A tyrosine on a surface loop marks one edge of this site, next to a largely hydrophobic patch of helix and strand. The target was a rhodanese-like domain-containing protein from Hyunsoonleella, and the binder a helical minibinder of 92 residues. Every structure and outcome below was computed, not measured.

Target: MMKQLSFLGIFMLVSITSGCQMNSGNSEVLKPSVFKDSISKENIQLVDVRKPKEFKEFHIPGAININYFSDYFLDSLMVLDPECSVFIYCRSGKRSSKSVEQFEKAGFEKIYQLEGGLLEWKSNAFPTVSE

Starting binder: SERERIHRFIEETRARVMELARRRGYDEEYVREVLADFRRRAEEIFELILEYARVTGRSPEELSEKTFAVMERVLRDTLEAAGLLELFLELD

Predicted starting complex, target first:
Amino acid sequence: MMKQLSFLGIFMLVSITSGCQMNSGNSEVLKPSVFKDSISKENIQLVDVRKPKEFKEFHIPGAININYFSDYFLDSLMVLDPECSVFIYCRSGKRSSKSVEQFEKAGFEKIYQLEGGLLEWKSNAFPTVSE
Amino acid sequence: SERERIHRFIEETRARVMELARRRGYDEEYVREVLADFRRRAEEIFELILEYARVTGRSPEELSEKTFAVMERVLRDTLEAAGLLELFLELD
Repeated sequence: MMKQLSFLGIFMLVSITSGCQMNSGNSEVLKPSVFKDSISKENIQLVDVRKPKEFKEFHIPGAININYFSDYFLDSLMVLDPECSVFIYCRSGKRSSKSVEQFEKAGFEKIYQLEGGLLEWKSNAFPTVSE
Repeated sequence: SERERIHRFIEETRARVMELARRRGYDEEYVREVLADFRRRAEEIFELILEYARVTGRSPEELSEKTFAVMERVLRDTLEAAGLLELFLELD
């Protein structure tokens, strides 16, 4: 419980993830075409943080639904692998942006968001599926 | 099936916690209510694990170790939020 503070040296090591040109410990917002290409790769996790009814109506192929407003949201993130990249989206980007802090608490460091959410995704005529 | 195994594990875990709570003199009705909440949370998260298995092309059996680890954390978090962390720490 009291073991977490190997202090300044470790903080510095955390900030040397030089392969990424991102802000320290936050997410990156990707344009829809970049997001689409990225989720076609292996070992990614695609998460729709909208409500279940919204997800059933239509969602991006390969997504799992973890409702941001669930009382169990943080526990539900344990289903995912924090060592792998996670790609998150909602309808407009607002819920996904707010959820970043919870993904960070769950240990995720490679967090990517869909710019403009599903609204922008659909405006690009990118594919969706229904339940 | 894995679903049957997990449901049985959940019920056996609830029984073990309840037995320990009785031995230690806890309020049984309160503990029973907390364990009902644990079951509800565990069942919902198990459905997410099944969906994760499906989208990643894995069988539920391949995720068994993760499933039990997640179930243990759900139990701990549920008991801790209810002020019953000591029951979790004594559970063997």

At the start, the binder's helix 2 ran across target Y72, S76, V79, I66 and I64, while helix 3 lay against target M78 and V79. Each trial was built on the template, meaning the best design up to that point.

## Trial 1: I49M, V55F

The model suggested that I49M with V55F left affinity far lower than before. Both sit on helix 2. Methionine kept the isoleucine's contact with target V79, and phenylalanine reached target G62 as well as I64. The contacts don't explain the drop, though the ring may have been too bulky there.

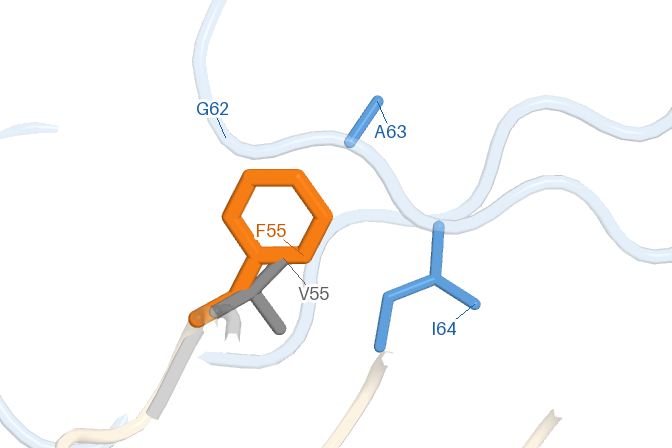
V55F beside target G62, A63 and I64, with the old side chain gray, the new one orange and target residues blue. Dashes in these pictures mark polar contacts in a single prediction; a bond that most other predictions lack is treated as absent in the text.

## Trial 2: T13A, D92Q

The T13A/D92Q variant seemed, by prediction, to bind more strongly, and it became the template. Neither position, in helix 1 and at the C-terminus, held a steady contact before or after. Elsewhere, binder E44 gained a hydrogen bond to target Y72, and binder I45 settled against that ring. Any benefit was presumably indirect, perhaps from alanine's preference for helices.

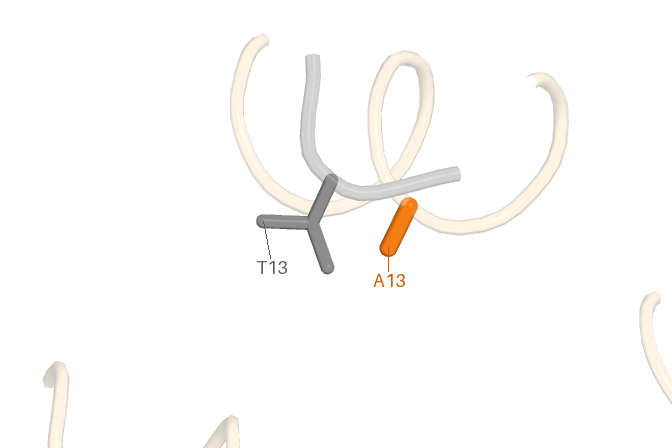
T13A, with no target residue close enough to draw.

## Trial 3: E44S, E51R, R73M

Together, E44S, E51R and R73M gave a severely compromised predicted affinity. On helix 2, serine still touched target Y72 but lost the hydrogen bond, probably being too short, and arginine left target I64. Methionine on helix 3 stayed against target M78. Binder I45 also slipped off target Y72 and S76, so a looser hold around the tyrosine is a plausible cause.

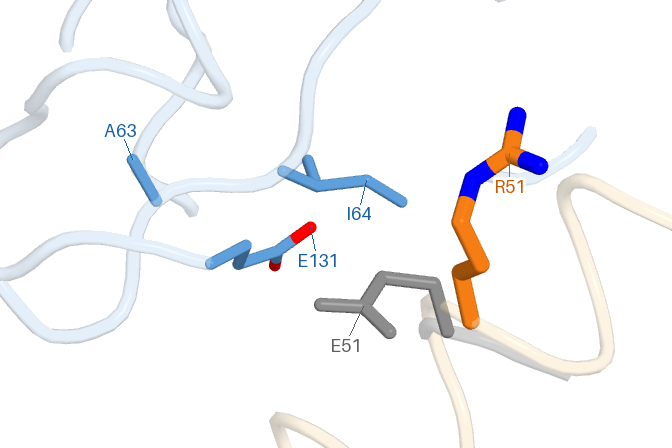
E51R with target A63, I64 and E131.

## Trial 4: R8E, V70I, R73T

Set against the template, the R8E/V70I/R73T variant showed superior computed binding and replaced it. Position 8 on helix 1 made no steady contact either way. Positions 70 and 73 on helix 3 met target M78 before and after. Compact, branched side chains may suit that flexible methionine, but no edit can be credited alone.

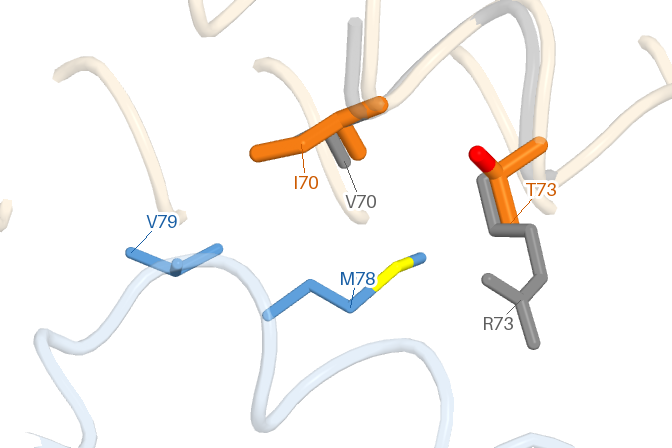
V70I and R73T with target M78 and V79.

## Trial 5: R41F, E44Q, K66R

Predicted affinity for the R41F/E44Q/K66R variant went down. Phenylalanine on helix 2 lay against target Y72 as arginine had, but glutamine lost both the hydrogen bond and the packing there. On helix 3, R66 still bonded to the backbone of target V79 but no longer packed against that residue. The binder shifted, and losing the carboxylate at 44, a stronger acceptor than an amide, may have contributed.

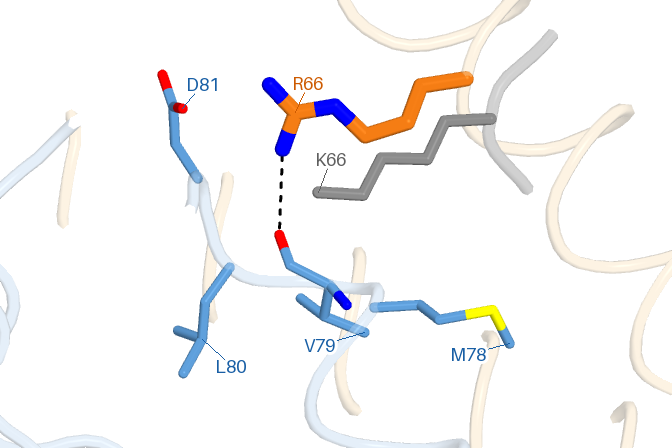
K66R with target M78, V79, L80 and D81.

## Trial 6: E44D, E51A

According to the model, E44D with E51A left affinity higher than before, and both were carried forward. Aspartate kept the hydrogen bond and packing with target Y72, while alanine only grazed target I64, where glutamate had rested. A shorter acid may make the same bond while giving up less flexibility, though removing a charge beside hydrophobic I64 could also have helped.

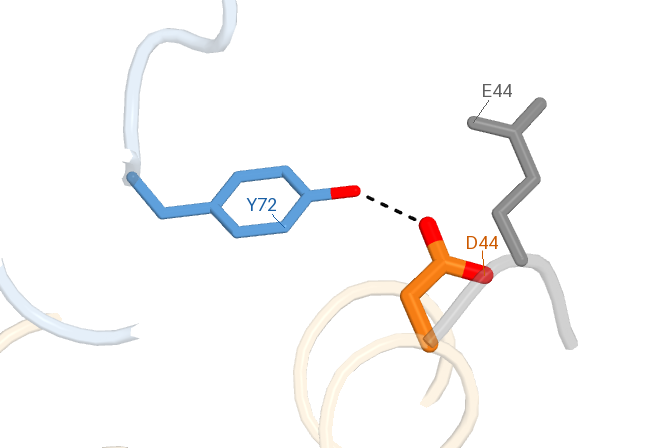
E44D with target Y72.

## Trial 7: R58H, K66L

In the prediction, the R58H/K66L variant appeared to bind far less strongly than the template. Loop position 58 had no steady contact in either form. Binder K66 had packed against target V79 and hydrogen-bonded to its backbone, whereas leucine did neither, and the binder moved. Leucine has no donor to offer a backbone carbonyl, which makes it the likelier culprit.

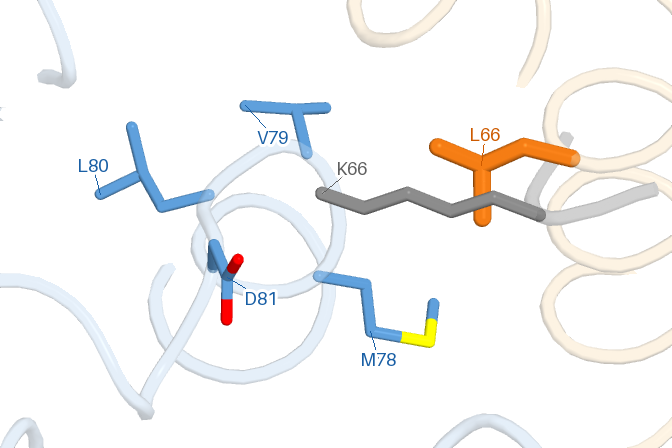
K66L with target M78, V79, L80 and D81.

## Trial 8: I45E, Y52F

Introduced into helix 2, I45E and Y52F badly compromised the modelled affinity. Isoleucine had nestled among target Y72, D75 and S76, but glutamate kept only S76, with a hydrogen bond. Phenylalanine retained target I64 and L80 and added V79. The binder shifted, and new salt bridges from its R58 and K66 to target D81 did not rescue it. An acid in place of a hydrophobe next to D75 was probably costly.

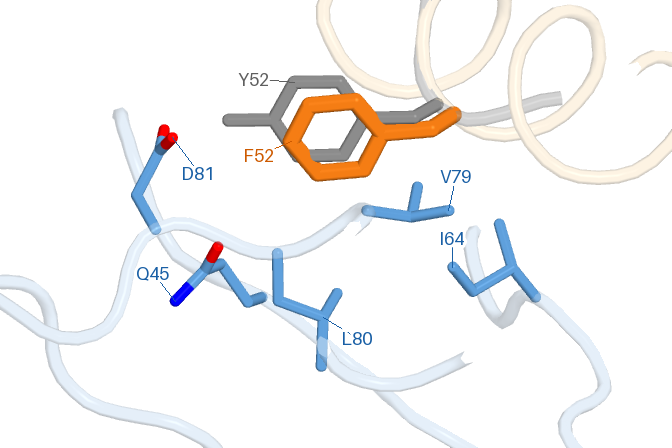
Y52F with target Q45, I64, V79, L80 and D81.

## Trial 9: R16Q, E65G

The R16Q/E65G variant's computed binding was indistinguishable from the template's, so the template stayed. Glutamine on helix 1 brushed target M2, where arginine had made no steady contact. Glycine on helix 3 gave up glutamate's packing against target L8, and the binder shifted. That contact apparently mattered little.

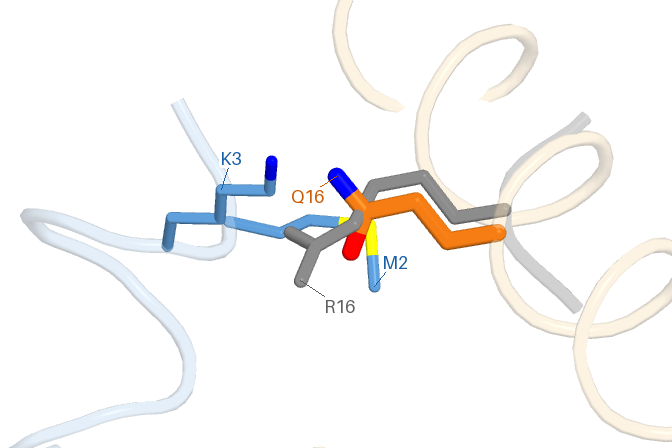
R16Q with target M2 and K3.

## Trial 10: E12N, F68L

Predicted affinity for E12N with F68L stayed about the same, and neither was kept. Position 12 on helix 1 remained out of steady contact. On helix 3, leucine lost the phenylalanine's faint touch on target Q4 and L5, again suggesting that the target's N-terminal helix contributed little.

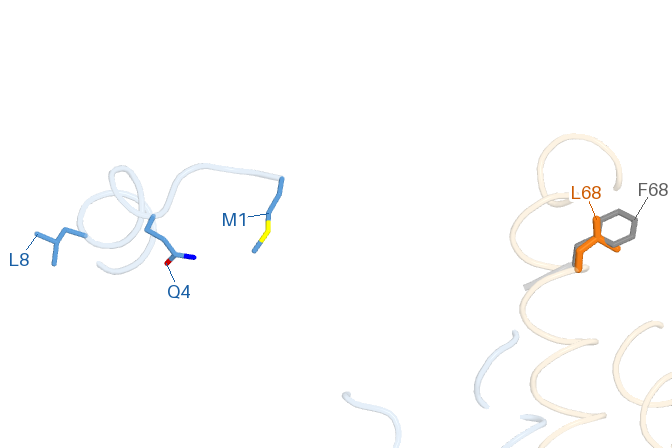
F68L with target M1, Q4 and L8.

## Trial 11: E12K, L48V

The model put affinity far lower after E12K and L48V. Position 12 still made no steady contact. In the middle of helix 2, leucine had spanned target I66, S76 and V79, but valine fell short of S76. Being smaller and less suited to a helix, it probably underfilled this spot, although the charge reversal at 12 can't be excluded.

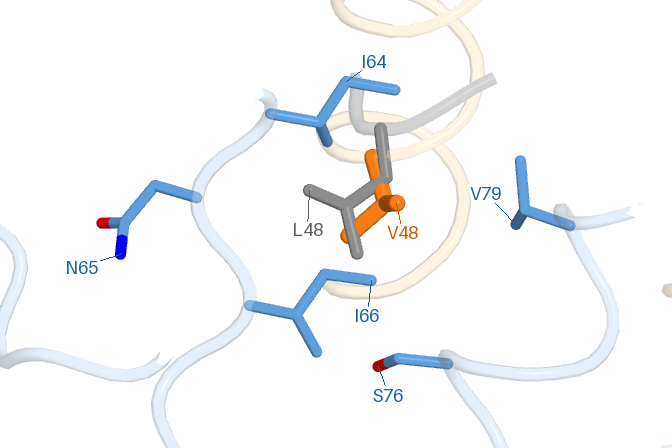
L48V with target I64, N65, I66, S76 and V79.

## Trial 12: I49W, V55H

The I49W/V55H variant was expected to bind less strongly than the template. Tryptophan stayed on target V79 and histidine on target G62 and I64, but binder K66 lost its hold on V79. The large indole may have crowded the lysine out. As in trial 1, positions 49 and 55 changed together, so their effects can't be separated.

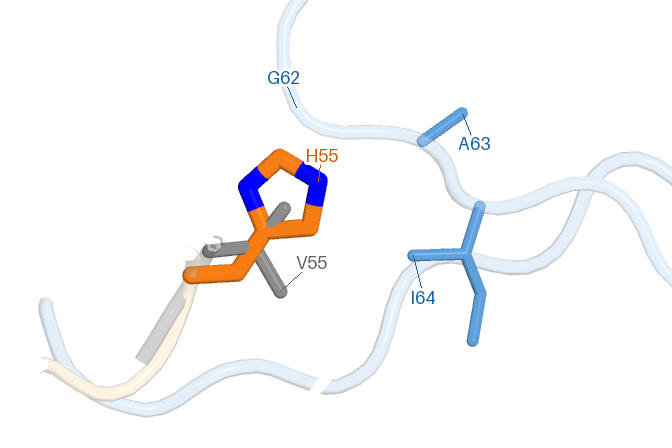
V55H with target G62, A63 and I64.

## Trial 13: R40V, Y52V

With R40V and Y52V in helix 2, predicted affinity was roughly conserved, and the template was retained. Position 40 had skimmed target D71 and Y72, and now skimmed only Y72. Valine at 52 kept target I64 and traded L80 for V79. The binder shifted and its K66 let go of target V79, so neither that contact nor a ring at 52 seemed indispensable in this arrangement.

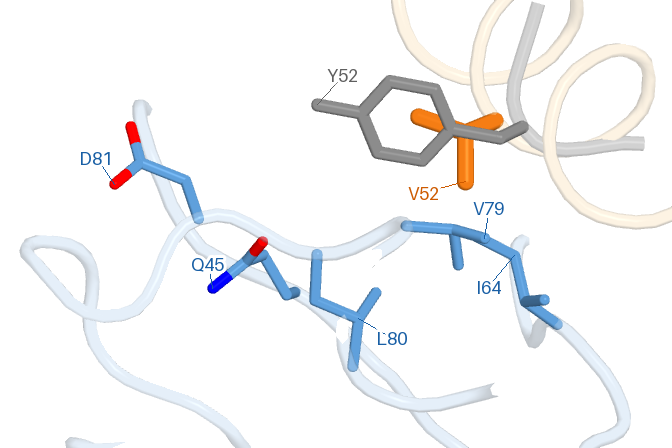
Y52V with target Q45, I64, V79, L80 and D81.

## Trial 14: K66F, I70W, V74H

Against the template, the K66F/I70W/V74H variant's modelled binding was far inferior. These helix 3 positions had engaged target V79 and M78, with V74 just reaching D75 and M78. None of the new rings found a steady contact. The binder moved, and its D44 and I45 came off target Y72. This face likely had no room for so much bulk.

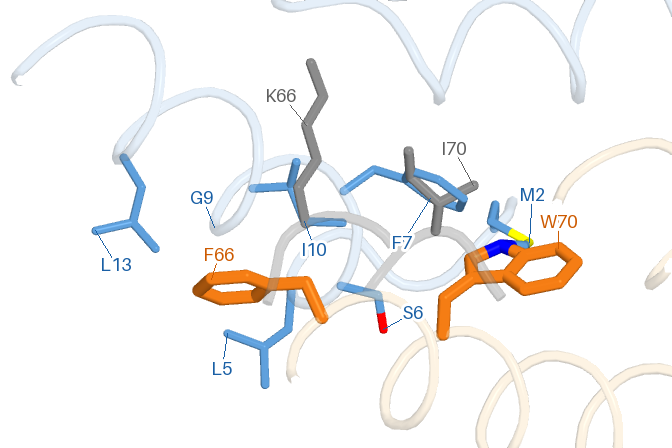
K66F and I70W with target residues including M2, L5, F7 and I10.

## Trial 15: L48F, E65R

Predicted affinity for the L48F/E65R variant went down sharply. Leucine had sat among target I66, S76 and V79, and glutamate against target L8, but the variant could not be placed reliably, so its contacts are unknown. Since position 65 had tolerated glycine, an oversized ring at 48 is the more natural suspect.

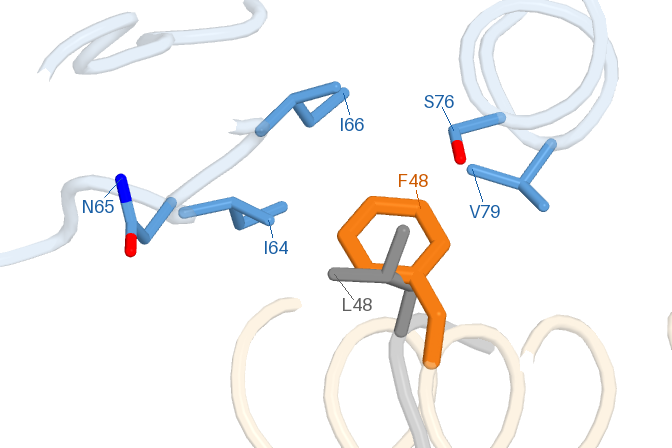
L48F with target I64, N65, I66, S76 and V79.

## Trial 16: E72N, L91Q

The model suggested that E72N with L91Q left affinity about where it was, and neither was adopted. Asparagine on helix 3 dropped the glutamate's contact with target L5, evidently a dispensable one. Position 91 on helix 4 had no steady contact before or after.

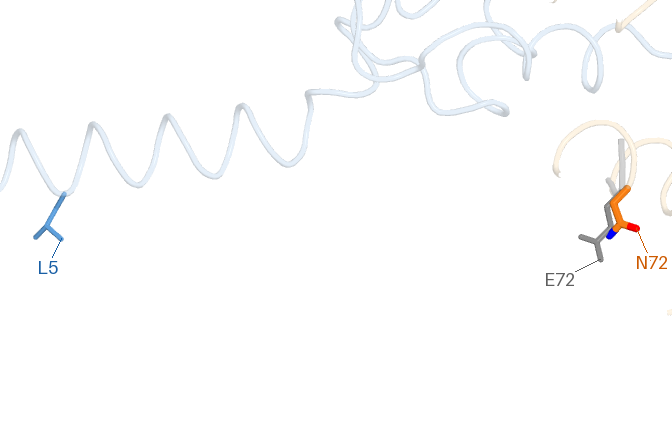
E72N with target L5.

## The resulting design

The best design overall came from trial 6 and carried R8E, T13A, E44D, E51A, V70I, R73T and D92Q. Its predicted binding was far better than the starting binder's, with a confidently modelled interface.

Final binder: SERERIHEFIEEARARVMELARRRGYDEEYVREVLADFRRRAEDIFELILAYARVTGRSPEELSEKTFAIMETVLRDTLEAAGLLELFLELQ

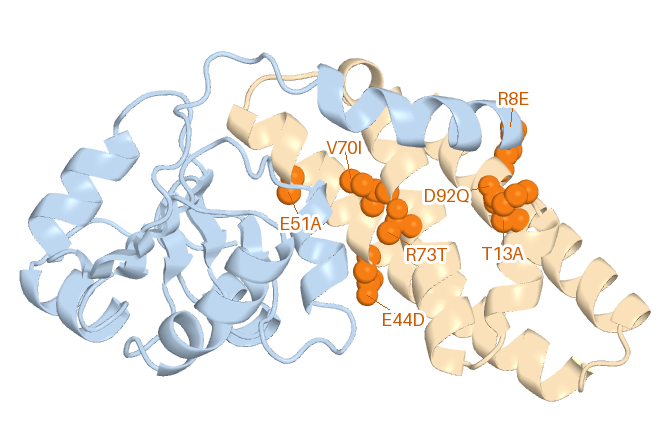
The final complex, with the target pale blue, the binder pale orange and side chains that differ from the start as orange spheres.

The predictions favored a binder whose helix 2 carries the interface with aliphatic side chains: I45 against target Y72, D75 and S76, L48 among target I66, S76 and V79, I49 on target V79, and V55 by target G62 and I64. At target Y72 they favored an acid at binder position 44, with aspartate in the best design. On helix 3, they favored compact residues at 70 and 73 over target M78, and generally a lysine at 66 to reach the backbone of target V79. Binder position 52 accepted a smaller hydrophobe, and contacts with the target's N-terminal helix looked optional.

Because edits came in groups, the warnings are inferences. The predictions argued against an acid at binder position 45, shrinking or enlarging L48, serine or glutamine at 44, a purely hydrophobic residue at 66, and bulky rings at 49, 55 or 70.